A glutamate at the end of a helix stood out in this site, with an antibody's tryptophan, asparagine, serine and arginine all gathered around it. It belonged to our target, a DUF596 domain-containing protein from Streptomycetaceae.

The target's sequence was: MKDWADDEYCLYVNGGEASDLWAVLADWTQGEDEEEWKKHIPRFARLIACWQPLGFIRVFRSDEWPAYGAGQEVTGEELTELLTDPRSWAYAEEPTQWICVASGDRPISELEEGMCDEGQ

The binder, an antibody Fv, started as: VH: QVQLVQSGAEVKKPGSSVKVSCKASGGTFNFYAISWVRQAPGQGLEYLGWINPTSGVAKYNEKFKGRVTITADKSTSTAYMELSSLRSEDTAVYYCARGSDLFRSSPDNLAYWGQGTMVTVSS VL: DVVMTQSPLSLPVTLGQPASISCRSSQSVPKFKGGDLLYWFQQRPGQSPRRLIYKASNRDSGVPDRFSGSGSGTDFTLKISRVEAEDVGVYYCMQSHELLFTFGQGTKLEIK

A model of the two together, with the target as the first chain:
């Protein structure tokens, strides 16, 4: 992919690192202000909801660290519920649950402009 | 202050393996991505790969497919690079390097460097 | 595959004179929020590499202001406004591409 939208690039690299959802927001804002992070949940929730069924991103959840490796993949209706729950995106110093993104199986070079437009 | 201290020099025979350690110290006990870079005598820098100890994910330069393994032990703040099936061409100084933040889209990677570990492969 | 090409490979310079090192990428260097993911490193004789410039034009802490980086897209430049004896060494550009890093081949700076 030659020209990235900034949010697409942010999600892609965090998937490659298996980042927690809150870390995606921290990366986007380049900071640690949780009130600022929360403003961007809708942006990444939409992007993940689009990319996951297309095969560009995967989401894992676990009661044990790390979510990638020990956790279960989240898809479909469960993913929708997870992404709309603000608690899924919250940072905790002693978390009881880990939720991360990970690289999908579909090459990102197949991502085309307009694939995530409203109406999917 | 961040310091990366690597294990000592090694002399190895062709066909064997080497495992180099990189202990991070200073500051909090946070564990950031650790990268490995090598430099053959008189040559340039060559990137080997990295590990993110928080996720356990590692990624490798395809040139070294199957020969390099990068691991981390969070309890000792130590990363390891193991290179197998050694050849004379693998003679090099091996460096570890660490980023300074969690911001992956604008990575502050390779901000801190270890002192280097000379690995000599000779028959 | 991305190739990073530096020019010149050998750069003899008279003390006090400027120096300029070019770095060209075979593909556009990735950007994030307007910043090119392009980096410059210095390696003095017998030492580990040291990062000088991050995101094309930002000096690291402790790097003298005689060092500056510029450029965008595929073409980048490191400049030293007045070369000092301590600047002897090899200079590398590097970019991030697909979560891996690629170094240029290096430019050896020497005092004439």
């Amino acid at each position: 992919m030659k020209d990235w939208a900034d949010d697409e690039y942010c999600l892609y690299v965090n998937g490659g690192e298996a980042s927690d959802l809150w870390a995606v927001l921290a990366d986007w804002t380049q900071g640690e202000d949780e009130e600022e992070w929360k403003k961007h949940i809708p942006r990444f929730a939409r992007l993940i909801a689009c990319w996951q069924p297309l095969g560009f991103i995967r989401v894992f959840r676990s009661d044990e660290w790390p979510a990638y490796g020990a956790g279960q993949e989240v898809t479909g209706e469960e993913l929708t519920e997870l992404l709309t729950d603000p608690r899924s995106w919250a940072y905790a110093e002693e978390p009881t649950q880990w939720i991360c993104v990970a690289s999908g199986d579909r090459p990102i070079s197949e991502l085309e402009e307009g694939m995530c437009d409203e109406g999917q | 202050q961040v310091q990366l201290v690597q294990s000592g020099a090694e002399v190895k025979k062709p066909g064997s393996s080497v495992k180099v350690s990189c202990k991070a110290s200073g500051g909090t006990f946070n564990f950031y991505a650790i990268s490995w870079v090598r430099q053959a005598p008189g040559q340039g820098l060559e990137y080997l790969g990295w590990i993110n100890p928080t996720s356990g994910v590692a990624k490798y330069n395809e040139k070294f497919k199957g020969r390099v393994t990068i691991t981390a032990d969070k309890s000792t703040s130590t990363a390891y690079m193991e290179l197998s099936s050694l050849r004379s061409e693998d003679t090099a100084v091996y460096y570890c390097a660490r980023g300074s933040d969690l911001f992956r889209s604008s990575p502050d990677n390779l901000a801190y460097w270890g002192q280097g570990t000379m690995v000599t492969v000779s028959s | 595959d991305v190739v990073m090409t530096q020019s010149p490979l050998s750069l003899p310079v008279t003390l006090g004179q400027p120096a300029s090192i070019s770095c060209r990428s075979s593909q556009s260097v990735p950007k994030f929020k307007g910043g090119d993911l392009l980096y410059w490193f210095q390696q003095r004789p017998g030492q580990s590499p040291r990062r000088l410039i991050y995101k094309a034009s930002n000096r690291d802490s402790g790097v003298p202001d005689r060092f500056s980086g510029s450029g965008s897209g595929t073409d980048f430049t490191l400049k030293i406004s007045r070369v000092e004896a301590e600047d002897v060494g090899v200079y590398y550009c590097m970019q991030s591409h697909e979560l891996l890093f690629t170094f240029g081949q290096g430019t050896k700076l020497e005092i004439k």

Every structure here was modelled, and every effect on binding was a computed judgment of that interface, not a measurement. I'll number each chain sequentially and call binder residues heavy or light, so the rest, like that glutamate, E17, are the target's.

Step one combined heavy N52->D and heavy S55->I. The asparagine had hydrogen-bonded to E17, while the serine had bonded to its backbone and rested against A18. Predicted binding was far weaker, and no reliable pose emerged. Putting an acid beside E17 and removing the serine's hydroxyl were both plausible causes.

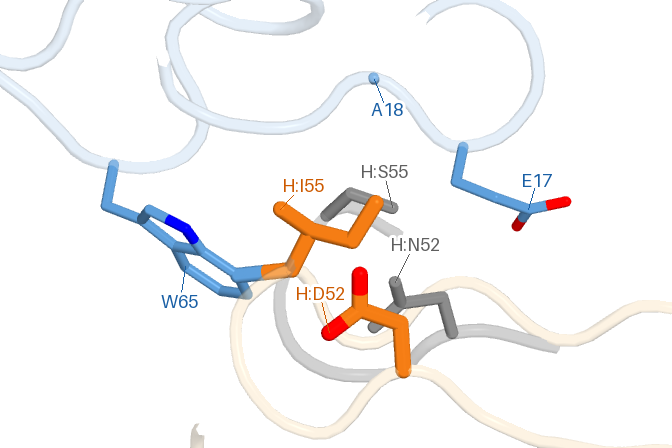
Heavy N52->D and S55->I are shown with target E17, A18 and W65, with old side chains gray, new ones orange and target residues blue. Here and below, any dashes link polar atoms that lie close in one sampled model; the description keeps to bonds found in a majority of the models.

Step two returned to the start for heavy Y32->F and light K33->D. The tyrosine had no lasting contact; the lysine had lain against W28, bonding to that residue's backbone and, through its own, to D6. The pair was predicted to be tolerated, without gain, and was set aside. The binder shifted, and the backbone of light D33 bonded to D3 and W4, perhaps accommodating the like charge of D6.

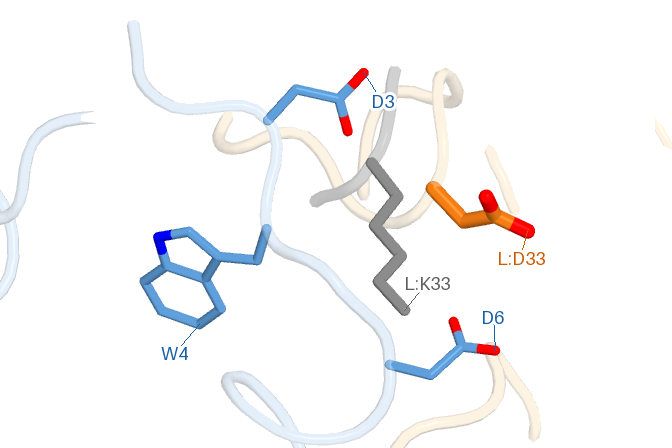
Light K33->D appears with target D3, W4 and D6, the old binder overlaid on the new pose.

In step three, light L99->I changed a leucine that touched V13 and G16. Predicted affinity hardly moved, and the leucine stayed. Isoleucine made no consistent contact, suggesting that this packing contributed little.

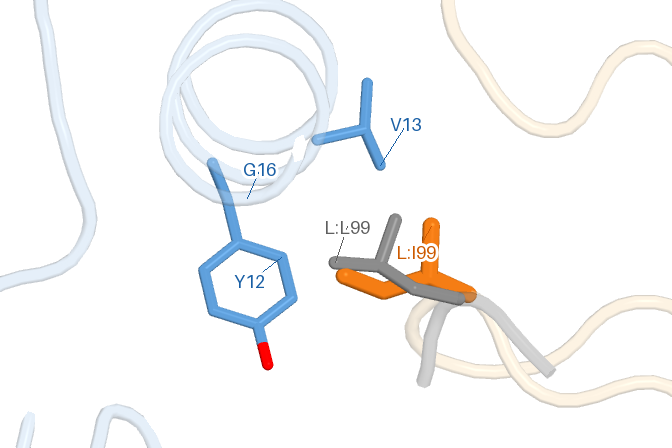
Light L99->I is shown beside target Y12, V13 and G16.

Step four was heavy T54->D, in CDR-H2, where the threonine's backbone had bonded to W65. Predicted affinity was higher, making this the best design so far. The aspartate kept that bond but sat near another acid, D20. Elsewhere, heavy F31 gained contact with E32, while heavy R104 lost its salt bridge to E17. These contacts did not readily explain the gain.

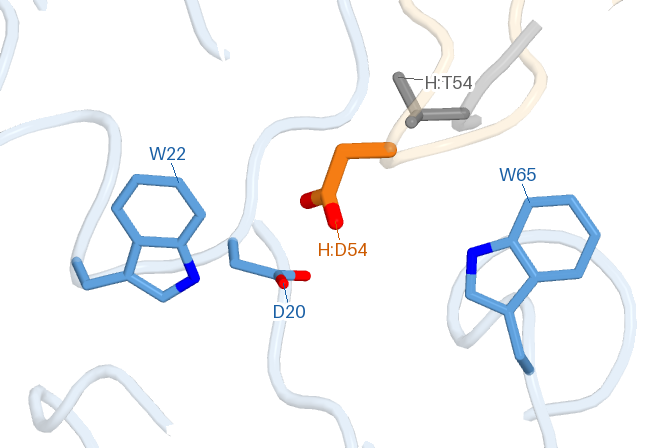
Heavy T54->D is shown with target D20, W22 and W65.

Step five, heavy D54->S, replaced that same aspartate beside D20 and W65. Predicted binding was weaker, so the aspartate remained. Serine preserved the backbone bond and removed the like charge, leaving the preference unexplained.

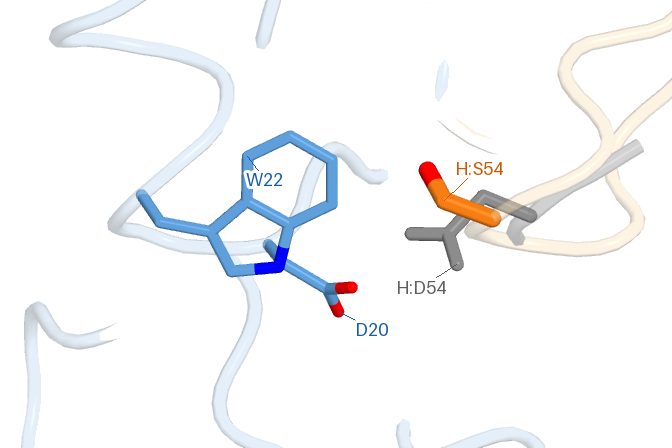
Heavy D54->S appears beside target D20 and W22.

Step six paired heavy S55->T with heavy G56->K. The serine had held E17's backbone and touched A18; the glycine had only grazed W65. Together they were predicted to be harmful, and were dropped. Threonine kept the serine's contacts and lysine leaned on W65, so the cost may have lain in fitting larger residues into this loop.

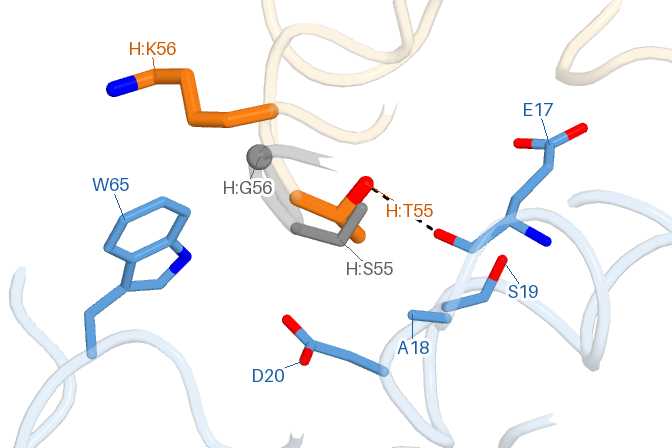
Heavy S55->T and G56->K are drawn with target E17, A18, D20 and W65.

Step seven took us to CDR-H3 with heavy P107->I, at a proline with no regular partner on the target. This was predicted to be advantageous, and it gave the best design so far. Isoleucine reached C10, V13 and D27, while the backbone of heavy S105 gained a bond to D27. Covering nonpolar helix surface probably helped, as might freeing the loop from proline's ring.

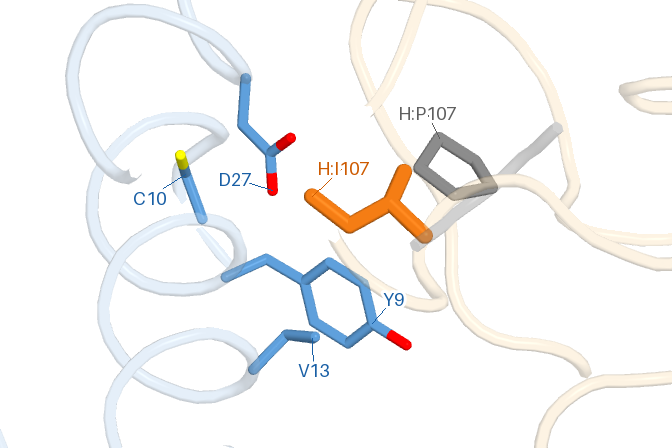
Heavy P107->I is shown with target Y9, C10, V13 and D27.

In step eight, heavy W50->N removed a ring that had lain against E17. The edit was predicted to be harmless, but offered nothing and was not kept. Asparagine made no steady contact, so the ring seemed dispensable.

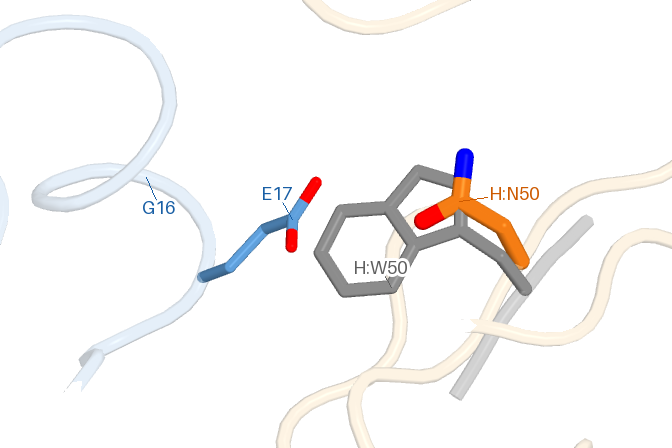
Heavy W50->N appears with target G16 and E17.

Step nine combined heavy D54->S with heavy S106->L. The aspartate had bonded to W65 near D20, and the serine had bonded to E17 through both backbone and hydroxyl. Predicted binding was stronger, and both edits entered the best design so far. Both backbone bonds survived, and leucine now packed against E17. Because heavy D54->S alone had been unfavorable, leucine was the likelier source of the gain. Remember that even a glutamate has a hydrocarbon stem to cover.

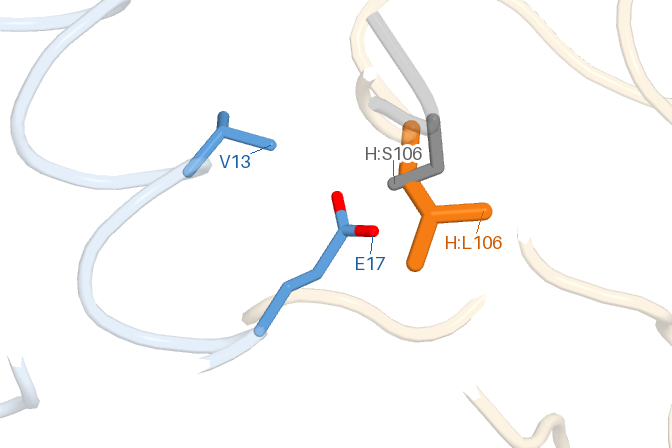
Heavy S106->L is drawn beside target V13 and E17.

Step ten, heavy F103->M, exchanged a ring resting on D27 and Q30 for a flexible chain. Predicted affinity was about the same, and phenylalanine stayed. Methionine touched the same two residues, suggesting that nonpolar bulk sufficed.

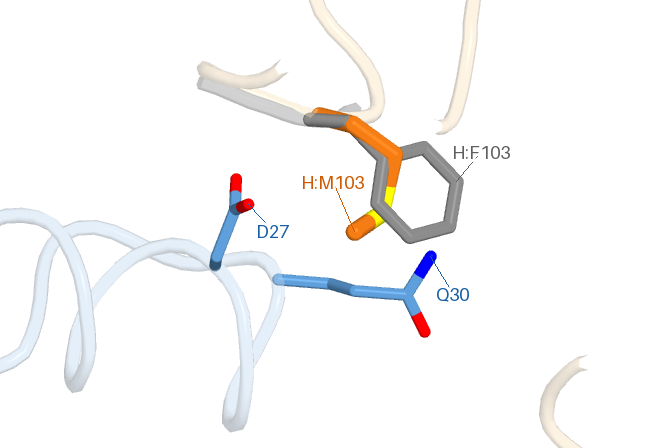
Heavy F103->M is shown with target D27 and Q30.

Step eleven was heavy R104->S. By then, the arginine had a salt bridge to E32 and a backbone bond to D27. Predicted affinity was lower, so arginine was retained. Serine added its own bond to D27, but the salt bridge vanished and neighboring heavy S105 lost both its bonds to D27. Those losses probably outweighed the gain.

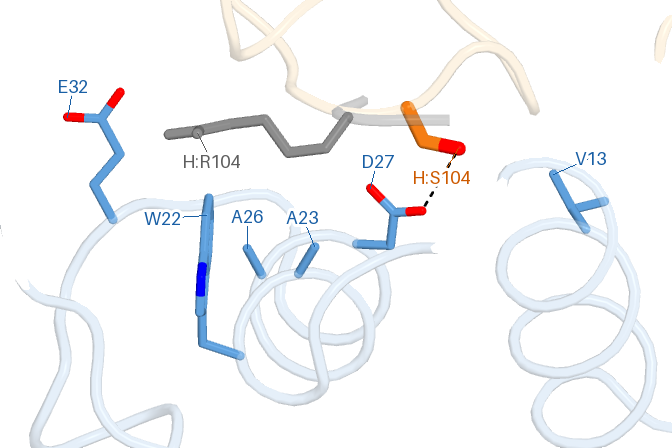
Heavy R104->S appears with target residues including A26, D27 and E32.

Step twelve joined heavy I107->R and heavy N109->G. The isoleucine had covered Y9, C10 and V13; the asparagine had no persistent contact. The combination was predicted to be damaging and was left behind. Arginine formed a salt bridge with D27 but gave up C10, while heavy R104 and S105 lost their backbone bonds to D27, and the bridge to E32 went too. Arginine may have displaced its neighbors, or glycine may have loosened the loop.

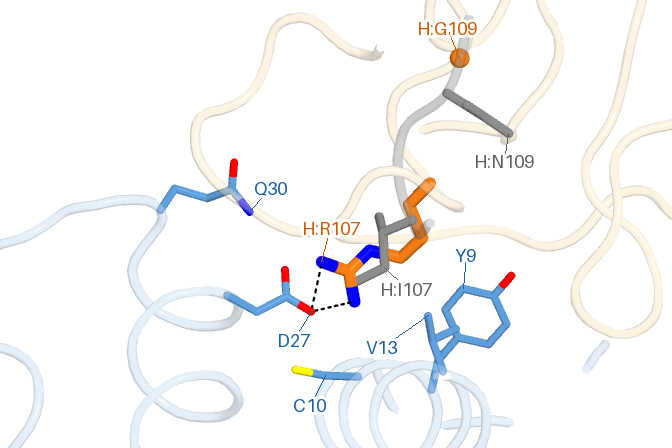
Heavy I107->R and N109->G are shown with target Y9, C10, V13 and D27.

Step thirteen made heavy F103->D and heavy L106->F, at residues that had packed against D27 and Q30, and against E17, respectively. Predicted affinity was far lower, and neither edit was kept. The aspartate sat close to D27, while the new phenylalanine left E17 for Y9 and V13. Charge repulsion and a misplaced ring could each have contributed.

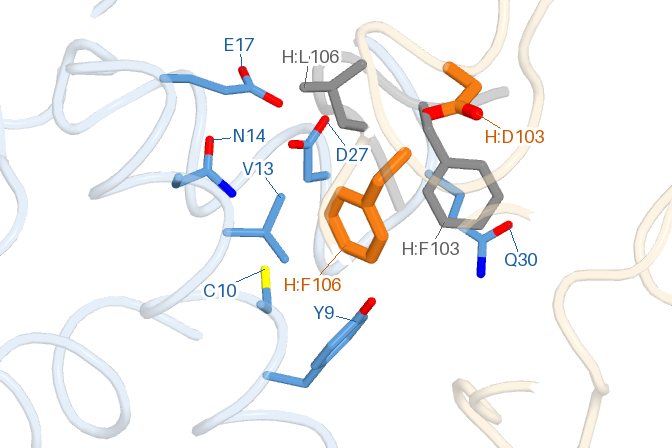
Heavy F103->D and L106->F are drawn with target Y9, V13, E17, D27 and Q30.

In step fourteen, light L37->G removed a side chain touching Y9. Predicted binding was essentially unchanged, and leucine remained. Glycine lost the contact, which was presumably minor because other binder residues also covered Y9.

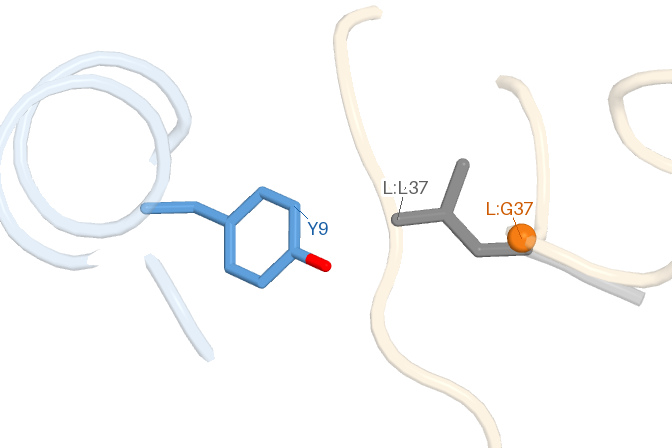
Light L37->G appears beside target Y9.

Step fifteen paired heavy S54->N with light K33->D. The serine's backbone had bonded to W65, and the lysine had engaged D6 and W28. The edits were predicted to be tolerated, without benefit, and were not adopted. Asparagine added a hydrogen bond to D20; aspartate lost W28 but bonded to Q30. The new bonds may have offset repulsion from D6.

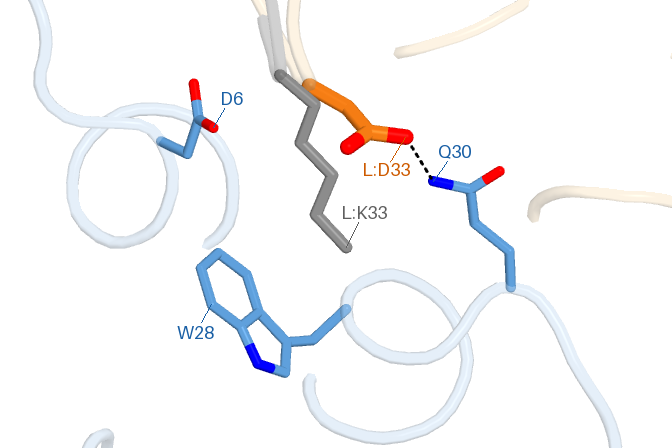
Light K33->D is shown with target D6, W28 and Q30.

The best design overall was therefore the one from step nine. Relative to the start, it carried heavy T54->S, S106->L and P107->I, and its predicted binding was far stronger, with a confidently modelled interface.

Its sequence was: VH: QVQLVQSGAEVKKPGSSVKVSCKASGGTFNFYAISWVRQAPGQGLEYLGWINPSSGVAKYNEKFKGRVTITADKSTSTAYMELSSLRSEDTAVYYCARGSDLFRSLIDNLAYWGQGTMVTVSS VL: DVVMTQSPLSLPVTLGQPASISCRSSQSVPKFKGGDLLYWFQQRPGQSPRRLIYKASNRDSGVPDRFSGSGSGTDFTLKISRVEAEDVGVYYCMQSHELLFTFGQGTKLEIK

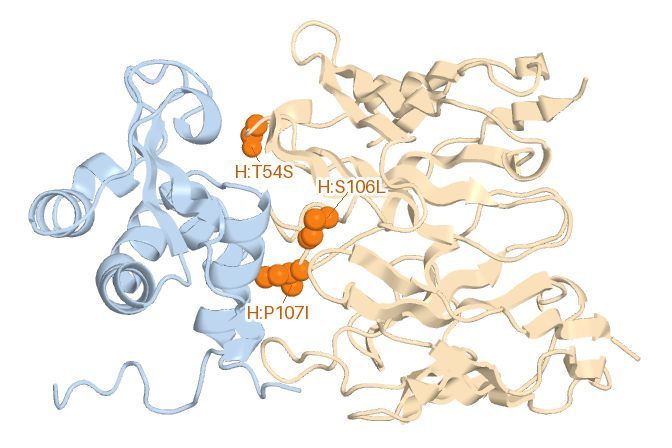
The whole final complex is shown with the target pale blue, the binder pale orange and side chains that differ from the start as orange spheres.

So what did this target want? Above all, the predictions favored a CDR-H3 that combined nonpolar packing with polar anchors: leucine at heavy 106 against E17, isoleucine at heavy 107 over Y9, C10 and V13, and phenylalanine or methionine at heavy 103. Between them, heavy R104 reached E32 and, with heavy S105, held D27.

In CDR-H2, they favored keeping heavy N52, S55 and G56, although these were only changed in pairs. At heavy 54, aspartate beat threonine and serine in single edits. Heavy 50 and light 33, 37 and 99 were forgiving. What the predictions argued against was disturbing the bonds to D27 and, on the evidence of paired edits, placing an acid beside E17 or D27.